Redesigning a minibinder for a Streptomyces anti-sigma factor antagonist

The target, an anti-sigma factor antagonist from Streptomyces: MTDVPATLHLTVHHPRPGLAIATVAGDMDTRTADTLRREASGIIEQGCPHLVLDLAQVGFCDSAGLSALIGLWHATQALGGALGLADVPDRLMRMLVLTGVDAVLPVHANAAEALTTMTHGPSTSTAAHGSITHPSAGDGSGEPTGV

The starting binder, 80 residues in three helices: MRRREEEDELEERLLEKLQKVFDRLKKKFGGEDLRELRRVVQDFIKDLAEADRNGADREDHVRAFKKYIEDLEELIERSR

Folding the sequences together gives this model.
């Protein structure tokens, strides 16, 4: 295992079974997108299909970083999980809004809020009664994605 | 880090152009013609997902963004 000075680093916590919070530090660009994909996919495949990416320490993100986020979202969906973003920096938030990706990648103010939402999501708050299928988010974010 | 100068400059110009186009769309449409905008957005998201799945290079990503900008500009022109 050769250490190379990284422009991207993940610090992972497992606050509950099946869910991980990964704090991403550095840049998410052409040089680092493969590292992001590989490390985050590893977390998902090792038993955490629900993943929160805490992006408070991300400095720069380009189209390769954005594309990697979409790919990770698909990976969580393939395993019946979900991908959430937290603490999204202004530049990336602009990219998400301008591209409409915020319609498929839930954005949370912080990792604690993301954890609460993903742990007690709309479909699980009444587990004793069985789940109601909720094919899309029930909040009004759908209408803003058109703008 | 030094390689990022060229990539940053290209991406920044595309993002600036996208922002200007988006701002024009918001003023032009007034939020009324959302169906066609939604379709353009969904096509772009699909293009990015396919690029990631296929291990696309930088040129593939730039092409997807250029197409998205062109589709948005078309919506602006049709709203006149």
């Amino acid at each position: 295992m050769t250490d190379v000075p990284a422009t991207l680093h993940l610090t992972v916590h497992h606050p509950r079974p099946g869910l991980a919070i990964a704090t991403v530090a550095g840049d998410m660009d052409t040089r680092t997108a493969d590292t992001l994909r590989r490390e985050a996919s590893g977390i998902i495949e090792q038993g955490c299909p629900h993943l929160v990416l805490d992006l408070a320490q991300v400095g720069f993100c380009d189209s390769a970083g954005l594309s990697a986020l979409i790919g990770l979202w698909h990976a969580t969906q393939a395993l019946g999980g979900a991908l959430g973003l937290a603490d999204v920096p202004d530049r990336l938030m602009r990219m998400l809004v301008l591209t409409g990706v915020d319609a498929v990648l839930p954005v949370h103010a912080n990792a604690a809020e993301a954890l609460t939402t993903m742990t007690h999501g709309p479909s699980t708050s009444t587990a004793a009664h069985g789940s109601i299928t909720h094919p899309s988010a029930g909040d009004g974010s759908g209408e803003p994605t058109g703008v | 880090m030094r390689r990022r100068e060229e990539e940053d400059e290209l991406e920044e110009r595309l993002l600036e152009k996208l922002q200007k186009v988006f701002d024009r769309l918001k003023k032009k449409f007034g939020g009324e013609d959302l169906r066609e905008l939604r379709r353009v957005v969904q096509d772009f998201i699909k293009d990015l997902a396919e690029a990631d799945r296929n291990g696309a290079d930088r040129e593939d990503h730039v092409r997807a963004f250029k197409k998205y900008i062109e589709d948005l500009e078309e919506l602006i022109e049709r709203s006149r």

The site is a mostly helical face of the target. Leu66, Ile70, Met95, Leu98, Val101 and Val104 supply hydrophobic surface, Arg37, Arg91 and Arg94 add positive charge, and loops contribute Thr30, Phe60, Asp62 and Gly100.

None of these binders has been made or tested, so every structure and outcome is a prediction. Each round mutates the binder and compares the variant with the incumbent, the best design so far. The first incumbent is the starting binder, which has no reliable placement on the target.

Q: What happens with p.Phe44Tyr and p.Asp52Ile in helix 2, plus p.Tyr68Lys in helix 3?

A: The variant ranks worse. Neither it nor the start docks convincingly, so contacts cannot explain why.

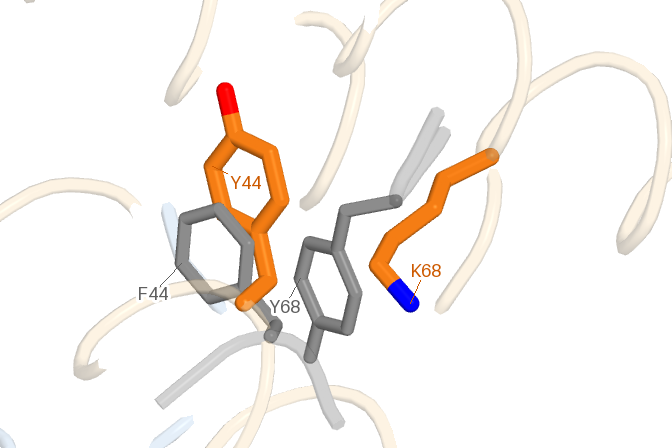
Binder p.Tyr68Lys and p.Phe44Tyr, with the old binder laid onto the new pose, old side chains gray, new ones orange, and no target residue (blue in these close-ups) near enough to draw. Only one of the repeated predictions is pictured each time, with dashes for its possible hydrogen bonds; the text goes by what most predictions agree on, which may be fewer bonds.

Q: How about p.Gln19Val in helix 1 with p.Leu34Lys in helix 2?

A: This pair ranks worse, and the placement stays uncertain. Valine is a poor helix former, which might contribute, but the mutations cannot be separated.

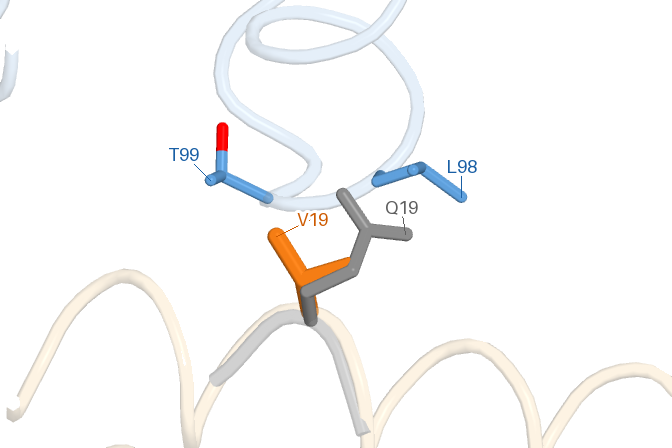
Binder p.Gln19Val near target Leu98 and Thr99, with the old binder laid onto the new pose.

Q: What do p.Leu37Gln, p.Phe44Ser and p.Asp52Asn do in helix 2?

A: Together they rank worse. Two hydrophobic side chains turn polar and a charge disappears, but there is no trustworthy interface to interpret.

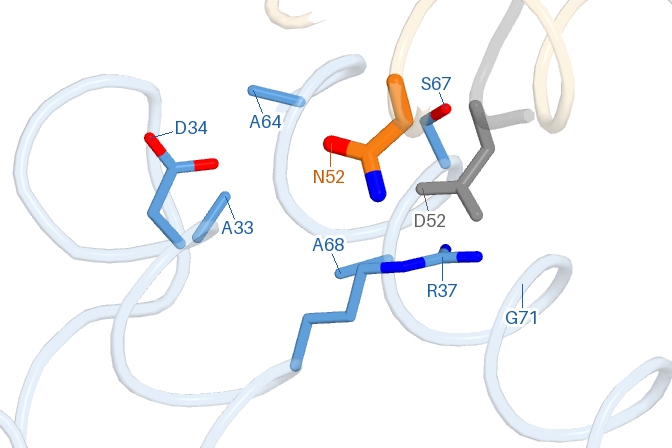
Binder p.Asp52Asn with target residues including Arg37, Ala64 and Ser67.

Q: And p.Leu18Val in helix 1 with p.Asp52Tyr in helix 2?

A: The design ranks worse, again without a settled pose to suggest a reason. The start remains the incumbent.

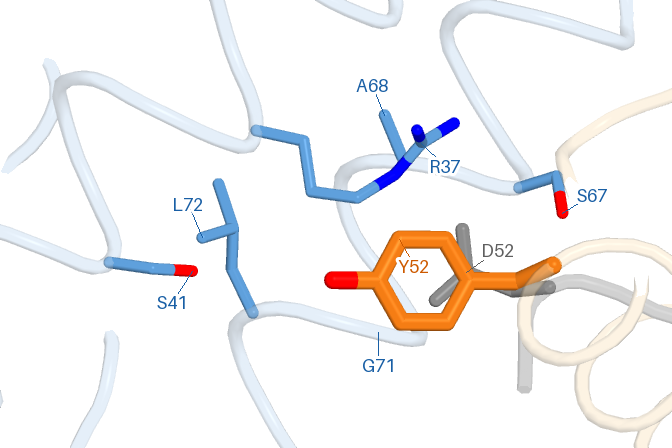
Binder p.Asp52Tyr with target residues including Arg37, Ser67 and Leu72.

Q: What follows from p.Phe22Arg in helix 1?

A: It ranks far better and becomes the incumbent. The binder now has a credible pose, with Arg22 hydrogen bonding to the backbone of target Leu98. Phenylalanine's ring cannot donate such a bond, so the long, polar arginine plausibly helps fix the binder in one orientation.

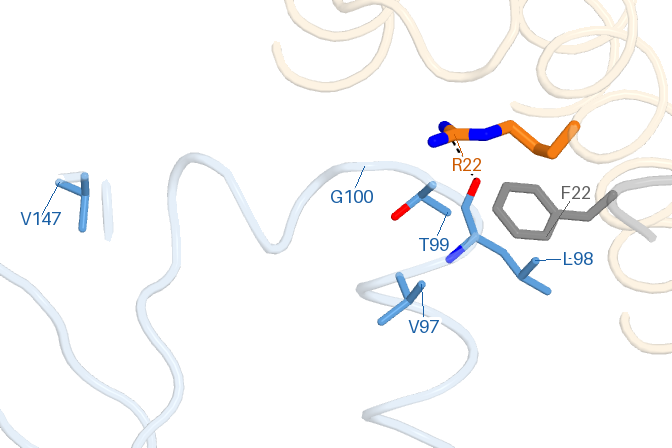
Binder p.Phe22Arg beside target Val97, Leu98, Thr99 and Gly100.

Q: How does p.Leu48Met fare in helix 2?

A: Methionine ranks far better and is carried forward. Leu48 lies against target Leu66 and Ile70. Met48 keeps both, adds packing on target Ser67 and forms a backbone hydrogen bond to it. A flexible, unbranched side chain probably fits this patch more closely while staying hydrophobic.

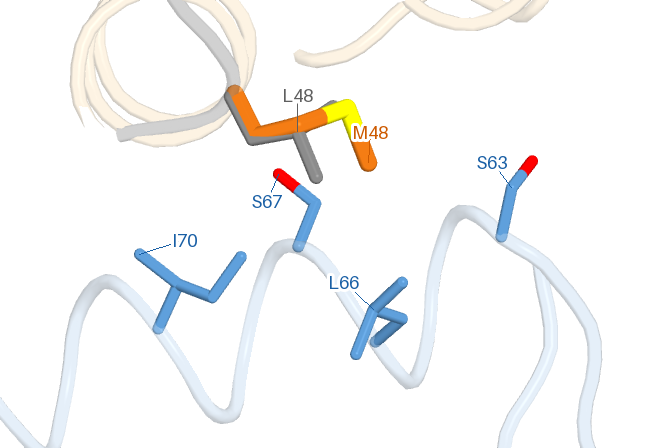
Binder p.Leu48Met among target Ser63, Leu66, Ser67 and Ile70.

Q: What about p.Arg4Tyr, at the beginning of helix 1?

A: The ranking holds about level, and the incumbent stays. Arg4 only grazes target Arg31 and Tyr4 finds no lasting partner, so little is traded.

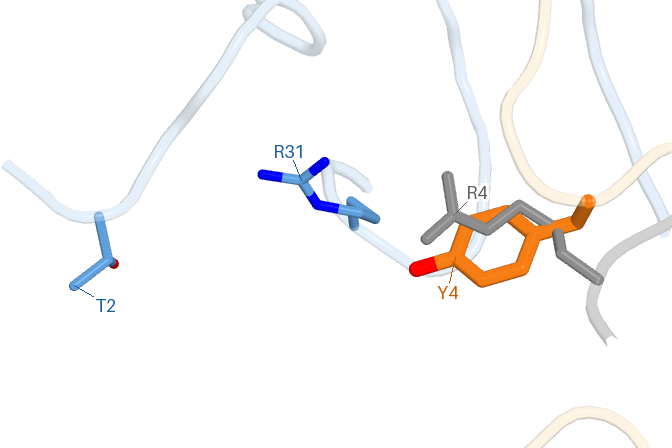
Binder p.Arg4Tyr near target Thr2 and Arg31.

Q: What comes of p.Gln19Glu in helix 1 with p.Gly55Arg in the loop after helix 2?

A: The pair ranks about the same and is not kept. Glu19 preserves the glutamine's packing on target Leu98 and adds a salt bridge to target Arg94. Position 55 has no regular contact with the target as either residue.

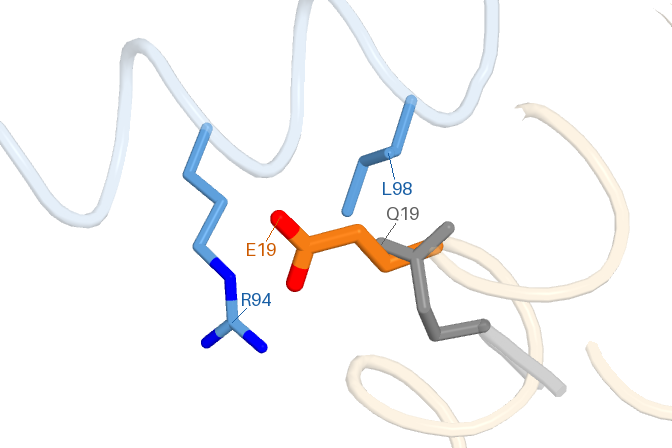
Binder p.Gln19Glu beside target Arg94 and Leu98.

Q: And p.Gly55Arg on its own?

A: Alone, it ranks far worse. Contacts do not explain this, since neither residue engages the target. The loop may need a backbone shape that glycine adopts easily. The previous round's level result then suggests that Glu19 offsets the cost, perhaps through its salt bridge.

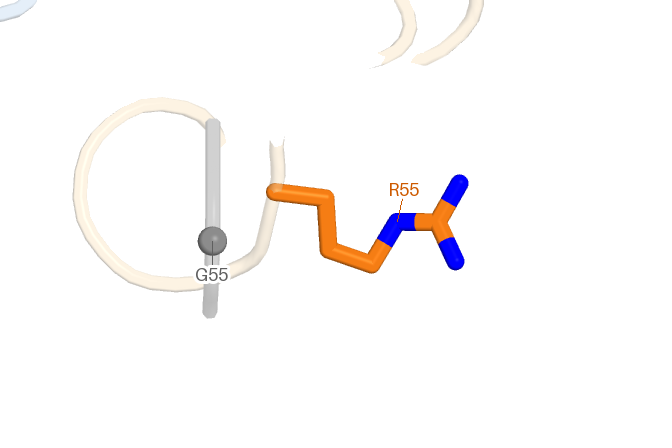
Binder p.Gly55Arg, with no target residue near enough to draw.

Q: What if p.Arg4Tyr is paired with p.His61Leu in helix 3?

A: This variant ranks better, and both mutations enter the incumbent. His61 hydrogen bonds to target Ser63 and Ser67 and packs on them and Ala64, while Leu61 simply rests on Ser63 and Ala64. Binder Met48 also loses its backbone bond to Ser67. In helix 1, Asp8 gains contact with target Phe60, and Glu11 comes close to the like charge of target Asp62.

Tyr4 still has no stable contact and makes little difference alone, so leucine is the likelier cause. Nonpolar packing may suit these small target residues better than histidine's hydrogen bonds.

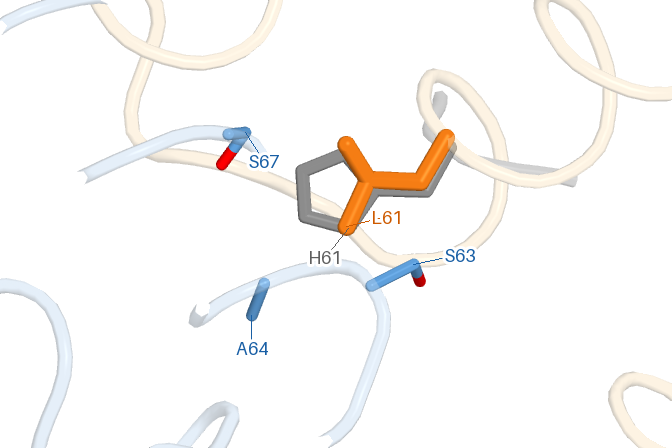
Binder p.His61Leu against target Ser63, Ala64 and Ser67.

Q: How does the design respond to p.Ile45Arg in helix 2?

A: It ranks far worse. Ile45 sits on target Val101 and Val104, and with arginine the binder no longer has a dependable pose. The likely trouble is a bulky, charged group forced onto hydrophobic surface.

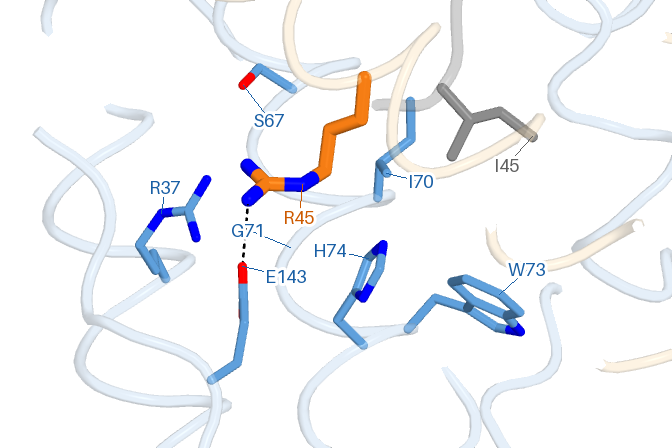
Binder p.Ile45Arg with target residues including Ile70, Trp73 and His74.

Q: What does p.Val41Ser do, one turn earlier in helix 2?

A: The ranking barely moves, so valine stays. Packing on target Gly100 gives way to a hydrogen bond with the backbone of target Thr99, and binder Leu15 loses touch with target Leu98. The gains and losses seem to cancel.

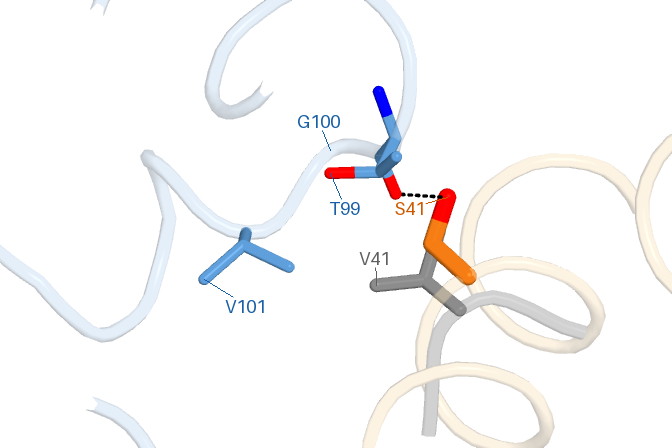
Binder p.Val41Ser near target Thr99, Gly100 and Val101.

Q: What about reversing a charge in helix 1 with p.Glu16Lys?

A: It ranks about the same and is set aside. Glu16 merely brushes target Arg94, and Lys16 has no consistent contact, which may be why charge matters little here. Binder Asp8 and Leu15 slip off target Phe60 and Leu98, respectively, without evident cost.

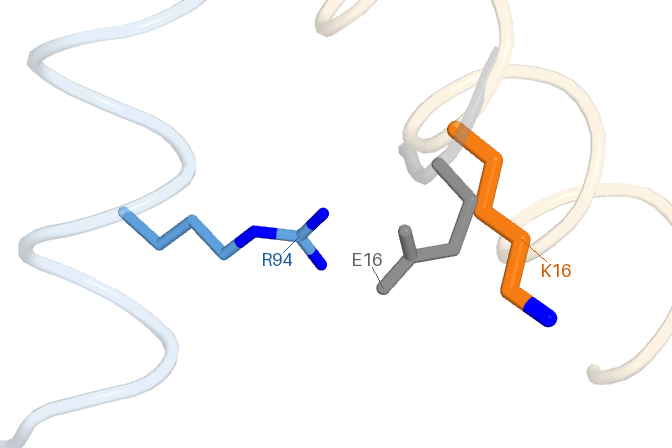
Binder p.Glu16Lys near target Arg94.

Q: What is the effect of p.Arg58Ala in helix 3?

A: There is no real change in rank, and arginine stays. Neither side chain holds on to the target in this comparison, so trimming it apparently removes little.

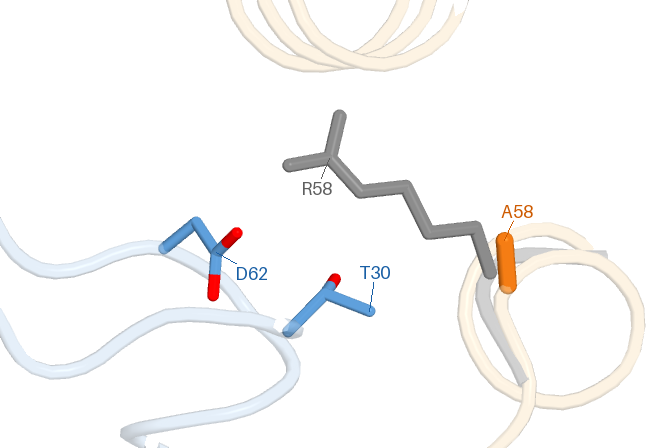
Binder p.Arg58Ala near target Thr30 and Asp62.

Q: How does the loop mutation p.Gly55Arg fare alongside p.Tyr68Leu in helix 3?

A: The combination ranks far worse, and the pose becomes unreliable. Tyr68 packs on target Thr99 and hydrogen bonds to its backbone, a bond leucine's side chain cannot make. But Arg55 is harmful by itself in an earlier round, so the drop cannot be pinned on Leu68.

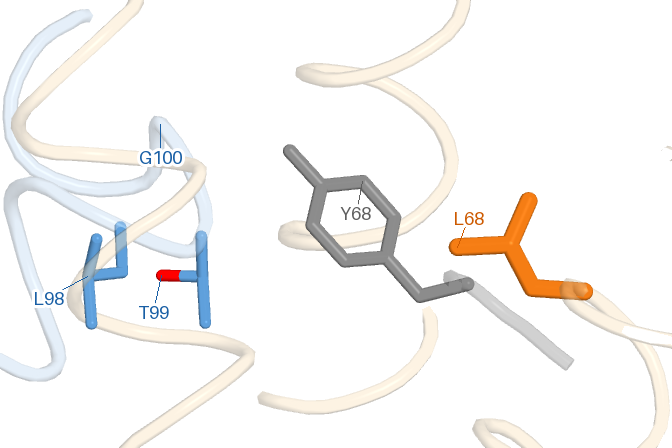
Binder p.Tyr68Leu near target Leu98, Thr99 and Gly100, with the variant laid onto the earlier design's pose.

Q: Where does p.Glu12Asn in helix 1 land?

A: It ranks roughly even with the incumbent, which stays. Glu12 forms salt bridges with target Arg91 and Arg94, whereas Asn12 only hydrogen bonds to Arg91, and binder Leu15 loses contact with target Leu98. Perhaps water competes with these salt bridges enough that a neutral polar group does as well.

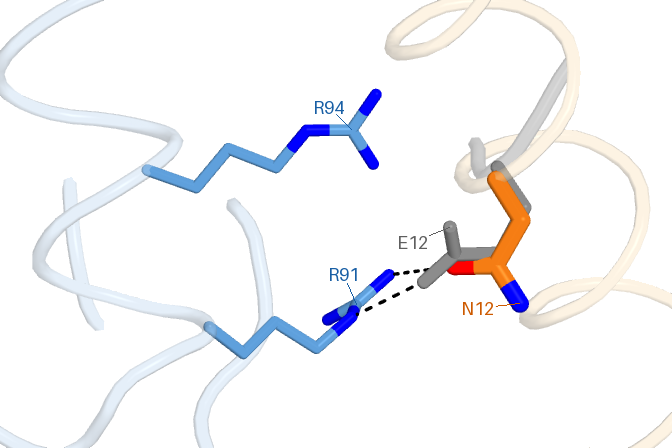
Binder p.Glu12Asn beside target Arg91 and Arg94.

Q: What happens with p.Val41Ile in helix 2?

A: This ranks about the same and is not adopted. Isoleucine leans on target Gly100 just as valine does, while binder Asp8 loses target Phe60. With serine also tolerated, position 41 looks permissive.

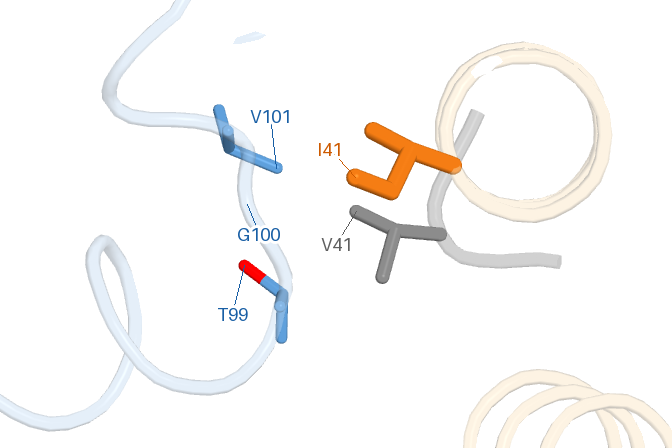
Binder p.Val41Ile near target Thr99, Gly100 and Val101.

Q: What do p.Glu7Phe, p.Asp8Leu and p.Leu18Ile do together in helix 1?

A: The trio ranks better and becomes the incumbent. Glu7 has no firm contact, but Phe7 packs on target Thr30 and Asp62. Leu8 takes over the aspartate's place against target Phe60, a more natural partner for an aromatic ring, and Ile18 keeps the leucine's contact with target Leu98.

Elsewhere, binder Tyr4 gains a hydrogen bond to target Asp62, and binder Glu11 escapes its like-charge encounter with that residue. Binder Met48 and Ala56 gain packing on target Ser63 and Ala64, respectively. Replacing acids with hydrophobic groups near Phe60 and Asp62 plausibly helps, though no mutation is isolated.

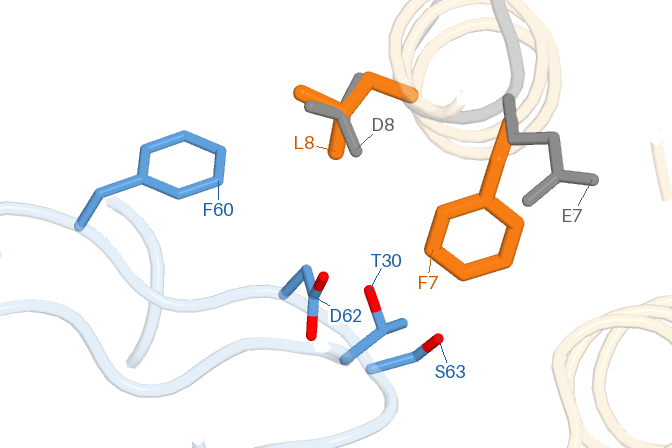
Binder p.Asp8Leu and p.Glu7Phe with target Thr30, Phe60, Asp62 and Ser63.

Q: What about p.Glu11Gln in helix 1, with p.Leu61Val and p.Phe65Trp in helix 3?

A: The variant ranks far worse and is dropped. Gln11 keeps the glutamate's packing on target Asp62 and Ser63 and its hydrogen bonds to Ser63, but loses the salt bridge to target Arg91. The shorter Val61 still touches Ser63 but no longer reaches target Ala64. Trp65 retains the phenylalanine's packing on target Ser63 and Thr99, adding Met95 and a hydrogen bond to Ser63.

Binder Met48 and Asp52 gain backbone bonds to target Ser67, while Met48 loses target Ser63 and Leu15 loses target Arg94. The missing charge, the lost packing or tryptophan's bulk could each be responsible.

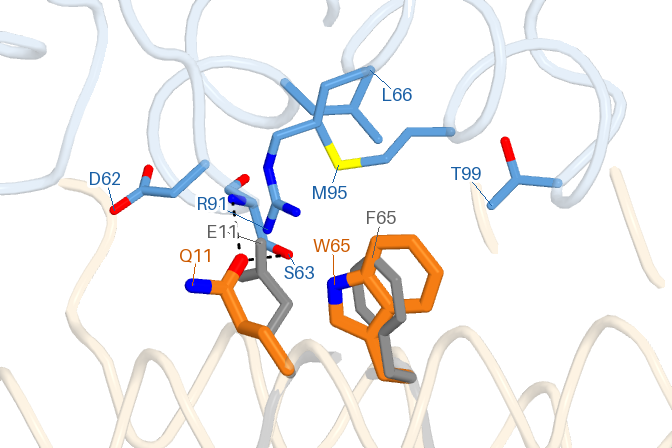
Binder p.Glu11Gln and p.Phe65Trp with target residues including Ser63, Arg91, Met95 and Thr99.

The best design overall carries p.Arg4Tyr, p.Glu7Phe, p.Asp8Leu, p.Leu18Ile, p.Phe22Arg, p.Leu48Met and p.His61Leu. It ranks far better than the start, with a confidently predicted interface.

Its sequence is: MRRYEEFLELEERLLEKIQKVRDRLKKKFGGEDLRELRRVVQDFIKDMAEADRNGADREDLVRAFKKYIEDLEELIERSR

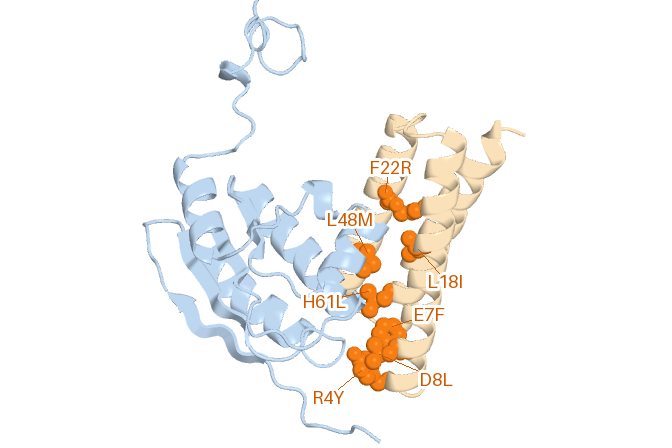
The final complex, with the target pale blue, the binder pale orange and side chains that differ from the start as orange spheres.

So what does this target want? The predictions most clearly favor arginine at binder position 22, bonding to the backbone of target Leu98, and methionine at 48, against target Leu66 and Ile70. They also favor hydrophobic Ile45 on target Val104, Leu61 on target Ser63 and Ala64 and, as a group with Ile18, Phe7 and Leu8 over the target's Thr30, Phe60 and Asp62.

The modelled interface also uses binder Leu15, Ile18 and Gln19 around target Leu98, and aromatic Phe44, Phe65 and Tyr68 around target Thr99. Binder acids Glu11, Glu12 and Asp52 meet the target's arginines, while Tyr4 and Arg58 hydrogen bond to target Asp62 and Thr30, respectively. Most of these are never tested singly, and binder positions 12, 16, 41 and 58 tolerate the changes tried.

The predictions argue against arginine at binder position 45, against arginine in place of Gly55, and against changing Glu11, Leu61 and Phe65 together as tried here. Above all, they favor close hydrophobic packing, held in place by a well-positioned bond to the target's backbone.